A binder for this site on the Sulfobacillus type II toxin-antitoxin system RelE/ParE family toxin faced a mixed chemical problem. Acidic and basic side chains lay among hydrophobic ones, across loops, strands and helices. Covering such a surface means burying nonpolar groups without stranding charged ones away from water.

The target sequence was: MSRIRFARRALQDLWDYDRWRGHPNQGWDPVAFLLRQTISVYLERFPTYDELPFRALTIWDEPHGRLLDIELKRVLIAFRGKRFRVYVGPGVDPAELLVWRIRHPRQRPIEE

The starting binder, a nanobody, was: EVQLVESGGGLVQAGGSLRLSCVASGITLRNRRLAWYRQPPGNERDWVATIIATELFYADSVKGRFTVSRDNAKNTLYLQMNSLEPEDTATYYCWDRKGNIWGQGTLVTVSS

Structure prediction before any mutation:
Amino acid sequence: MSRIRFARRALQDLWDYDRWRGHPNQGWDPVAFLLRQTISVYLERFPTYDELPFRALTIWDEPHGRLLDIELKRVLIAFRGKRFRVYVGPGVDPAELLVWRIRHPRQRPIEE
Amino acid sequence: EVQLVESGGGLVQAGGSLRLSCVASGITLRNRRLAWYRQPPGNERDWVATIIATELFYADSVKGRFTVSRDNAKNTLYLQMNSLEPEDTATYYCWDRKGNIWGQGTLVTVSS
Repeated sequence: MSRIRFARRALQDLWDYDRWRGHPNQGWDPVAFLLRQTISVYLERFPTYDELPFRALTIWDEPHGRLLDIELKRVLIAFRGKRFRVYVGPGVDPAELLVWRIRHPRQRPIEE
Repeated sequence: EVQLVESGGGLVQAGGSLRLSCVASGITLRNRRLAWYRQPPGNERDWVATIIATELFYADSVKGRFTVSRDNAKNTLYLQMNSLEPEDTATYYCWDRKGNIWGQGTLVTVSS
């Protein structure tokens, strides 16, 4: 059972990135899957949310443009020459991590 | 002072339904990470469901039977419990992640 959980919004971010690449002829190369795997491998190094060596942030991440009142840490994860901003929160139990959002470096920042 | 108060527990026959309420004072529940936990008699507290903004997460044992929701106008978190089983017997608690605030609990007893 995986202890790295991806929120629906994070899974959508992965699919949006795959679609943004715009290469129909590469449809079997699952970039979304590979990025997800890279994130999971990196995060498995940390037993708990508190051990992530990053400051907790409040993010601007609501479809209606409202500041979310949740605790997240921004983790920078390298993938294919880019540094993705991966927003991670505590999971539903102490050993689980929740990936909330995954932002390509060219996307607008969502943290305050 | 921040308080969370659960209500709606009681005795119900297997197959029945209950709706639990968690009314907050001193904080606004909008856009917060909130959860329901339960503690069966003589056992540890188990996670049941979590709401983060518009995203819903459920323990496998309750998926399809329980629904968590939030009414921002009433500042209230709900847990709709359908198709109740004797194994659902527990004291149910709501929890605010950010403030680390628990309610006092409401007892649900499911009889055969």

All structures and outcomes here were computed rather than measured, so every effect on binding is a prediction. Numbering runs sequentially along each chain, not by an antibody scheme, and residues belong to the binder unless marked as the target's.

## Variant 1: I52A

The CDR2 swap I52A was predicted to weaken binding. It removed most of a hydrophobic side chain, but neither this variant nor the start could be placed reliably on the target, so no contact explained the loss. The start remained the current lead.

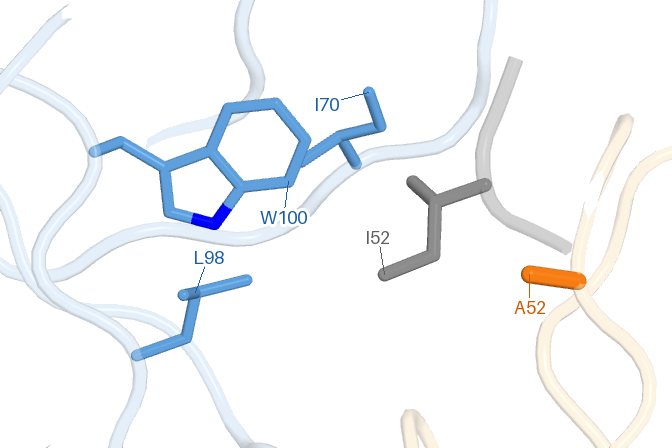
I52A is shown near target I70, L98 and W100, with the old side chain gray, the new one orange and target residues blue. Here and below, any dashes link polar atoms that lie close in one sampled model; the text counts only contacts that most of the models share.

## Variant 2: T54D

T54D, also in CDR2, was far superior by the score. The nanobody now had a well-defined pose, in which D54 formed a salt bridge with target R9. A carboxylate can pair with arginine as a neutral threonine cannot, and this probably helped anchor the loop. The variant became the current lead.

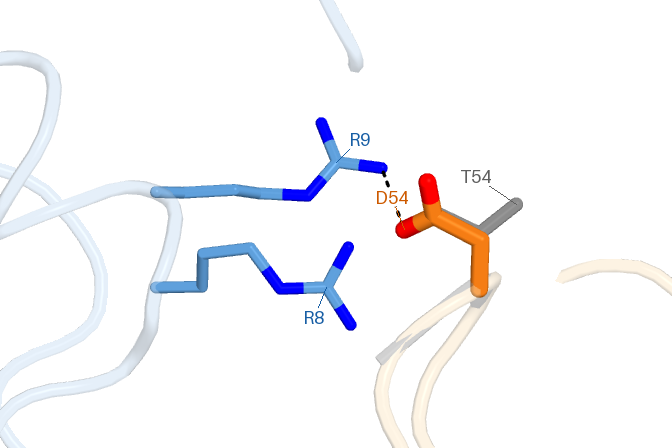
T54D is shown with target R8 and R9.

## Variant 3: R32I, D54Y, R97I

Together, R32I, D54Y and R97I were predicted to weaken binding greatly. In the current lead, R32 in CDR1 paired with target D69, D54 paired with target R9, and R97 in CDR3 rested against target P90. With all three charges gone, no reliable pose remained. The lost salt bridges were plausible causes, though no single swap could be blamed.

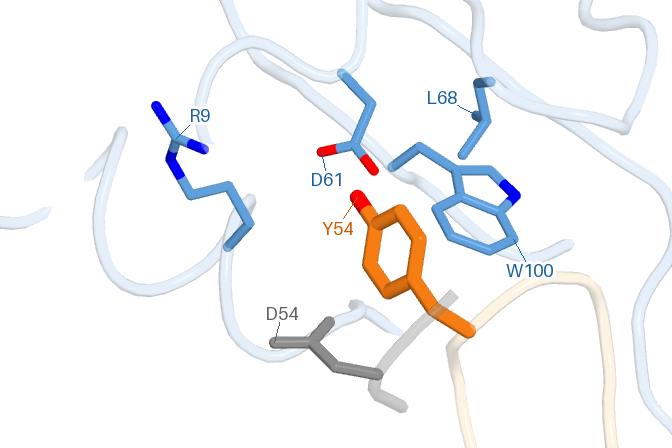
D54Y is shown with target R9, D61, L68 and W100.

## Variant 4: F57Y

F57Y left predicted binding about the same. Either ring at this CDR2 position lay against target R5, V92 and L98, suggesting that the added hydroxyl mattered little. The current lead kept F57.

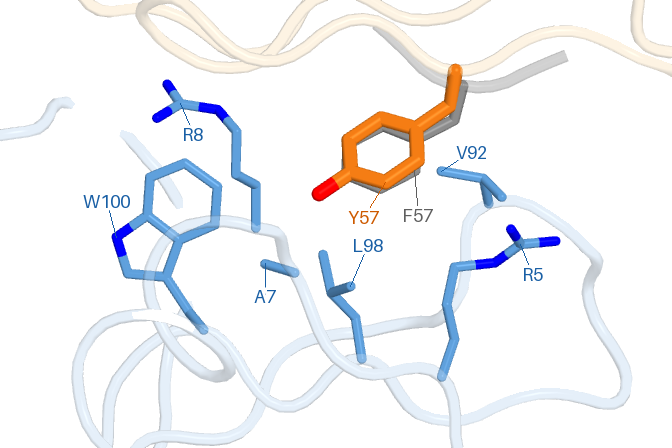
F57Y is shown with target residues including R5, V92 and L98.

## Variant 5: I52V, F57I, R97S

The combination of I52V, F57I and R97S was far inferior by the score. I52 had touched target I70 and W100, F57 had covered target R5, V92 and L98, and R97 had met target P90. Each replacement was smaller, and the binding geometry became uncertain, perhaps through a cumulative loss of packing.

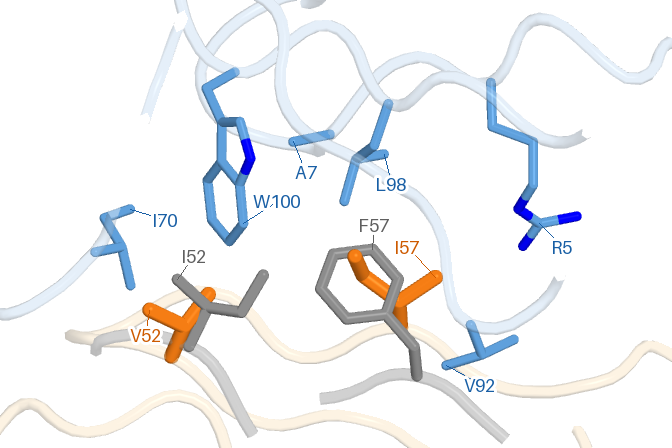
F57I and I52V are shown with target R5, A7, I70, V92, L98 and W100.

## Variant 6: R32M

On its own, R32M was predicted to weaken binding sharply. Methionine offered a long, flexible chain but could not replace the salt bridge to target D69, and the complex lost its defined pose. This suggested that position 32 needed a positive charge.

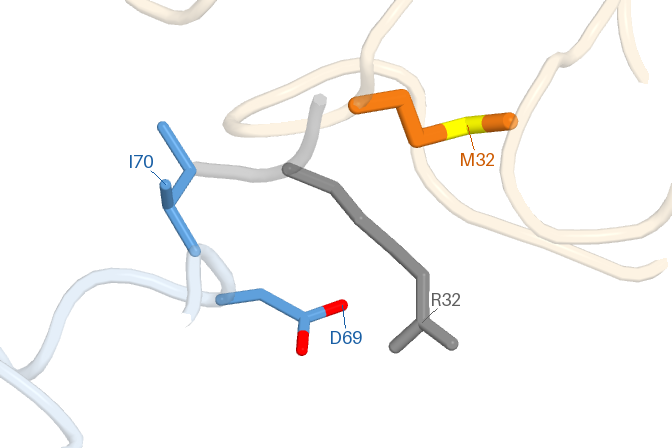
R32M is shown with target D69 and I70.

## Variant 7: R32I, T50S, F57P

A variant carrying R32I, T50S and F57P was far inferior by the score. It had no dependable pose. The swaps removed the charge facing target D69, a methyl group from the CDR2 threonine touching target V92, and the ring beside target R5, V92 and L98. Proline may also have distorted the backbone, but these effects could not be separated.

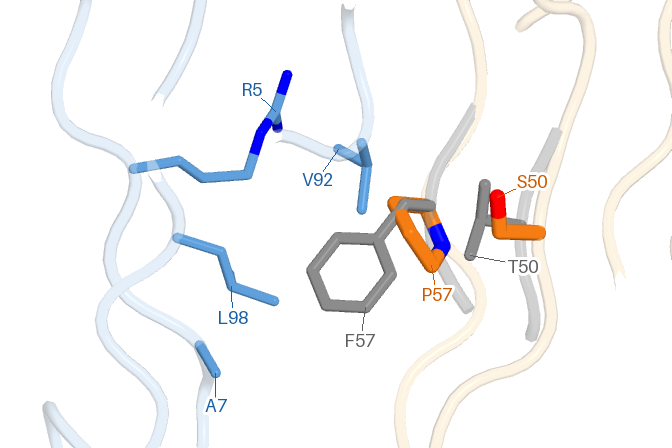
F57P and T50S are shown with target R5, A7, V92 and L98, with the variant laid onto the earlier design's pose.

## Variant 8: R33S, T50N, A53N

Predicted binding weakened greatly with R33S, T50N and A53N. R33 in CDR1 had hydrogen-bonded to the backbone of target P90 and G91, while T50 and A53 touched target V92 and W100, respectively. The variant could not be positioned with confidence. Serine's short reach or the polar amides facing hydrophobic residues might have been responsible.

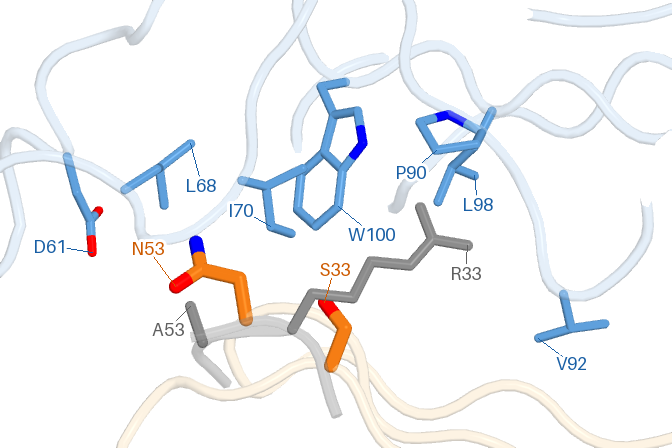
R33S and A53N are shown with target residues including P90, V92 and W100.

## Variant 9: R33Q

The single swap R33Q was far inferior by the score. Glutamine can donate hydrogen bonds, but it is neutral and shorter than arginine. It probably could not reproduce the bonds to the backbone of target P90 and G91, and no convincing pose emerged.

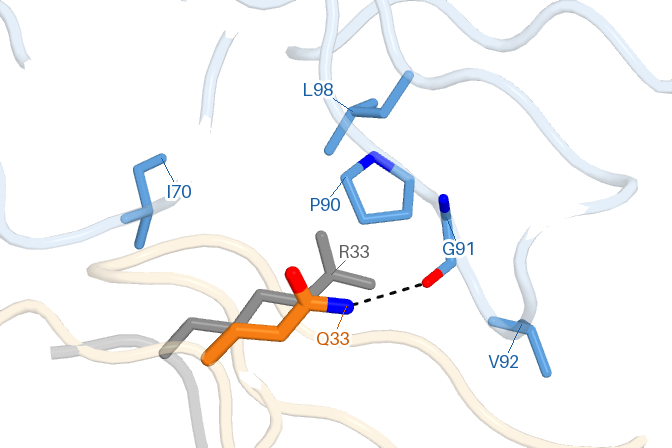
R33Q is shown with target I70, P90, G91, V92 and L98.

## Variant 10: T50I

T50I was predicted to weaken binding severely. Threonine had sat against target V92, whereas the isoleucine variant had no settled placement. A hydrophobic group should suit a valine neighbor, so the extra bulk was the likelier problem.

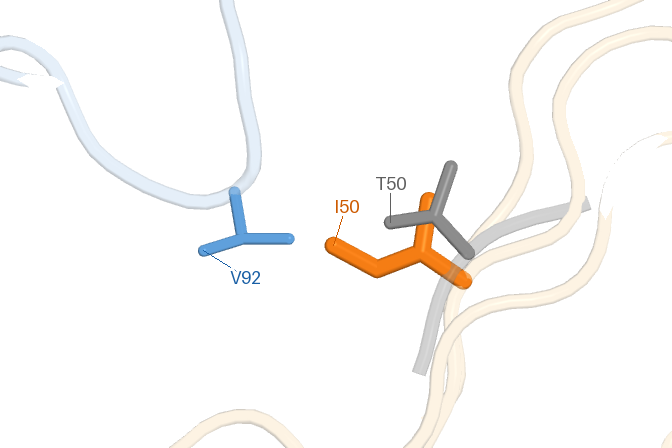
T50I is shown with target V92.

## Variant 11: R32K

R32K was predicted to strengthen binding, and it joined T54D in the current lead. Lysine kept the salt bridge to target D69 and also packed against that residue. Elsewhere, N31 gained a hydrogen bond to the backbone of target L67, and K98 gained contact with target I70. The slimmer cation may have let the loops settle closer while supplying the charge that methionine lacked.

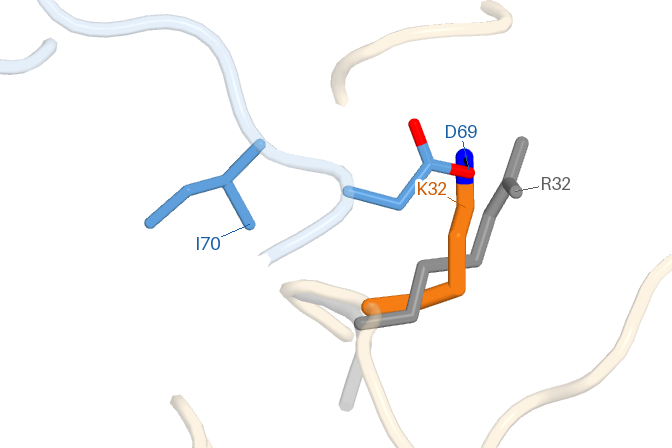
R32K is shown with target D69 and I70.

## Variant 12: R33M

By the score, R33M was inferior to the current lead. R33 had lain against target I70 and P90 while bonding to the backbone of target P90 and G91. Methionine, which has no side-chain donor, only grazed this region. N31 gained contact with target L68, but K98 lost its packing against target I70.

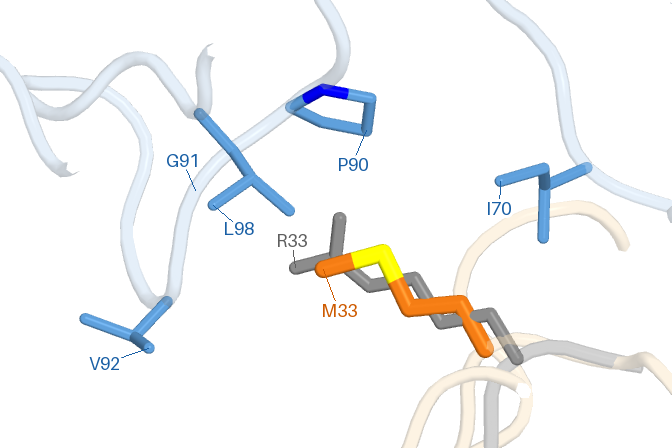
R33M is shown with target I70, P90, G91, V92 and L98.

## Variant 13: T50V

T50V was about level by the score and was not retained. Valine, nearly the same shape as threonine, kept the contact with target V92. Alongside T50I, tested on an earlier lead, this suggested that size mattered more here than the hydroxyl.

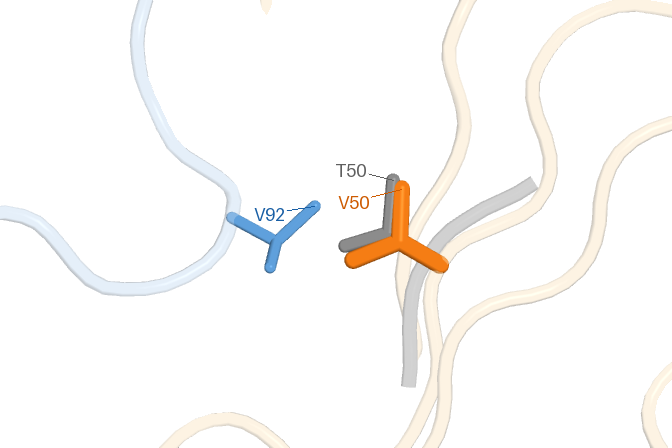
T50V is shown with target V92.

## Variant 14: R33Y

A large weakening of binding was predicted for R33Y. Tyrosine kept a hydrogen bond to the backbone of target G91, but lost the bond to target P90 and the packing against target I70 and P90. K98 also lost contact with target I70. New interactions with target R66, packing from N31 and a salt bridge from D54, apparently did not compensate.

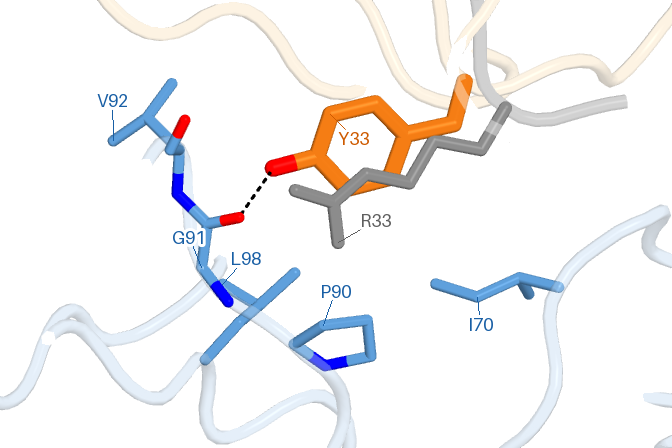
R33Y is shown with target I70, P90, G91, V92 and L98.

## Variant 15: R33I

R33I proved far inferior by the score. No trustworthy pose remained, probably because a short, branched hydrocarbon could neither match arginine's reach nor bond to the backbone of target P90 and G91.

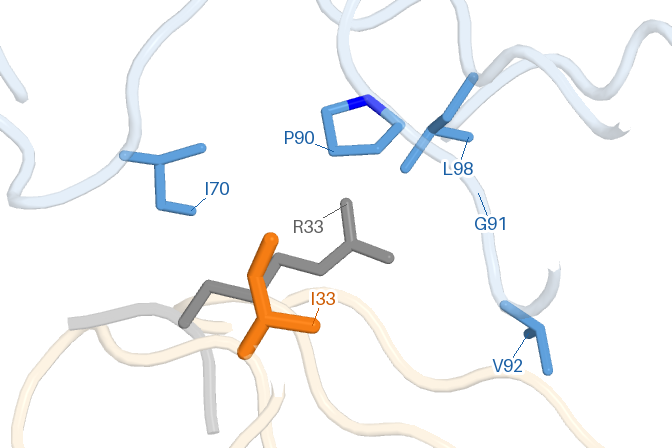
R33I is shown with target I70, P90, G91, V92 and L98.

## Variant 16: K98Y

In CDR3, K98Y was predicted to weaken binding. Lysine had packed against target D69 and I70 and formed a salt bridge with the aspartate. Tyrosine kept the packing, extended it to target E71 and bonded to that residue's backbone, but gave up the salt bridge. N31 also lost its bond to target L67, R33 lost contact with target I70, and K63 came near the like-charged target R5. These costs seemed to outweigh the ring's added contacts.

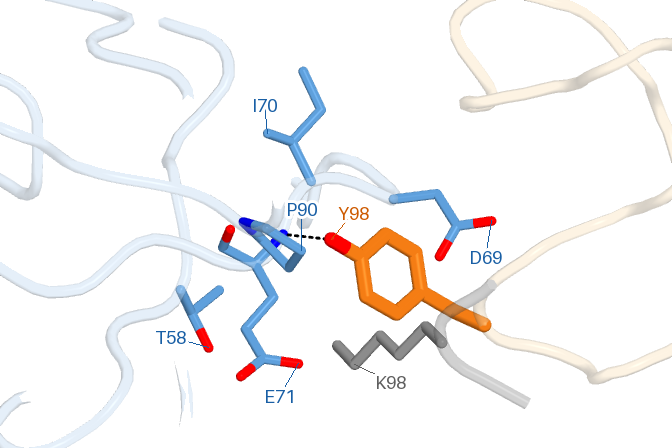
K98Y is shown with target T58, D69, I70, E71 and P90.

## Variant 17: R30E

The charge reversal R30E in CDR1 was superior by the score. R30 had placed a positive charge close to target R66, whereas glutamate lay against that arginine and formed a salt bridge with it. Turning repulsion into attraction probably explained the gain, and the swap entered the current lead.

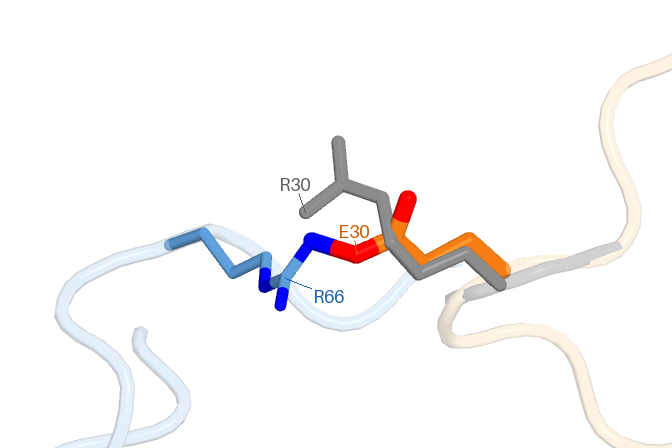
R30E is shown with target R66.

## Variant 18: A53V, F57Y, G99R

A53V, F57Y and G99R together were predicted to strengthen binding, and all three were kept. V53 retained alanine's contact with target W100 and also reached target L68. In CDR3, R99 formed a salt bridge with target D69, where glycine had made no consistent contact. Y57 still met target R5 and V92 but no longer target L98, and D54 lost a salt bridge to target R8. Because F57Y alone had changed little earlier, the other swaps were the likelier contributors, though neither was tested separately.

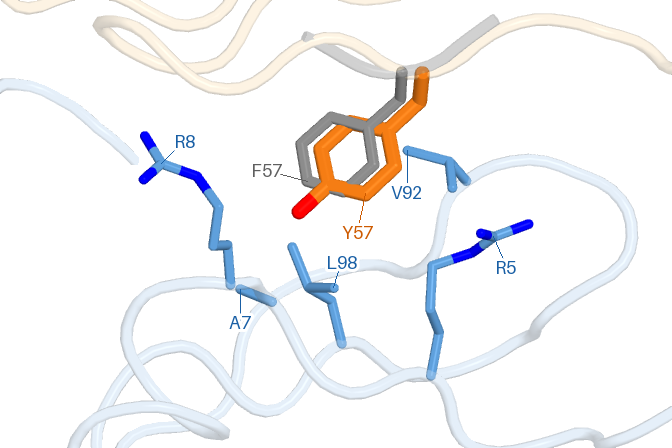
F57Y is shown with target R5, A7, R8, V92 and L98.

## What the target favored

Variant 18 was the best design overall, far superior to the start by the score. It carried R30E, R32K, A53V, T54D, F57Y and G99R.

Its sequence was: EVQLVESGGGLVQAGGSLRLSCVASGITLENKRLAWYRQPPGNERDWVATIIVDELYYADSVKGRFTVSRDNAKNTLYLQMNSLEPEDTATYYCWDRKRNIWGQGTLVTVSS

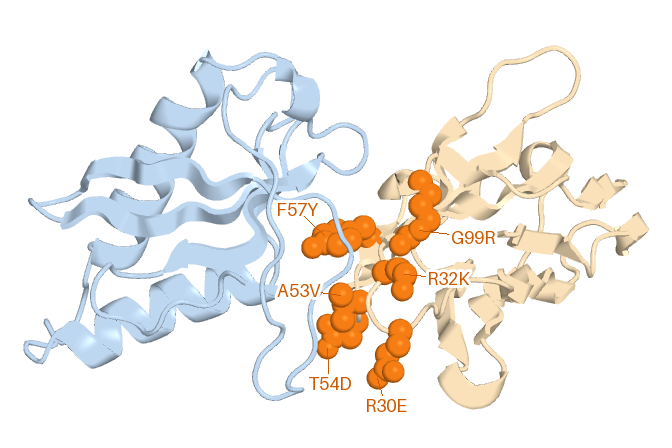
The final complex is shown with the target pale blue, the binder pale orange and side chains that differ from the start as orange spheres.

The predictions favored matching charge locally. Acidic E30 faced target R66, while D54 and the unchanged E55 paired with target R9. Basic K32, K98 and R99 gathered around target D69, and R97 paired with target E71. Position 33 favored arginine over every replacement tried, apparently because it combined packing with hydrogen bonds to the backbone of target P90 and G91.

The hydrophobic surface appeared to call for well-fitted side chains: isoleucine at 52 and valine at 53 against target W100, and threonine or valine at 50 and an aromatic ring at 57 against target V92, which framework W47 also touched. The predictions argued against replacing R33, removing the positive charge at 32 or 98, placing a cation at 30, trimming I52 to alanine, or enlarging position 50 to isoleucine.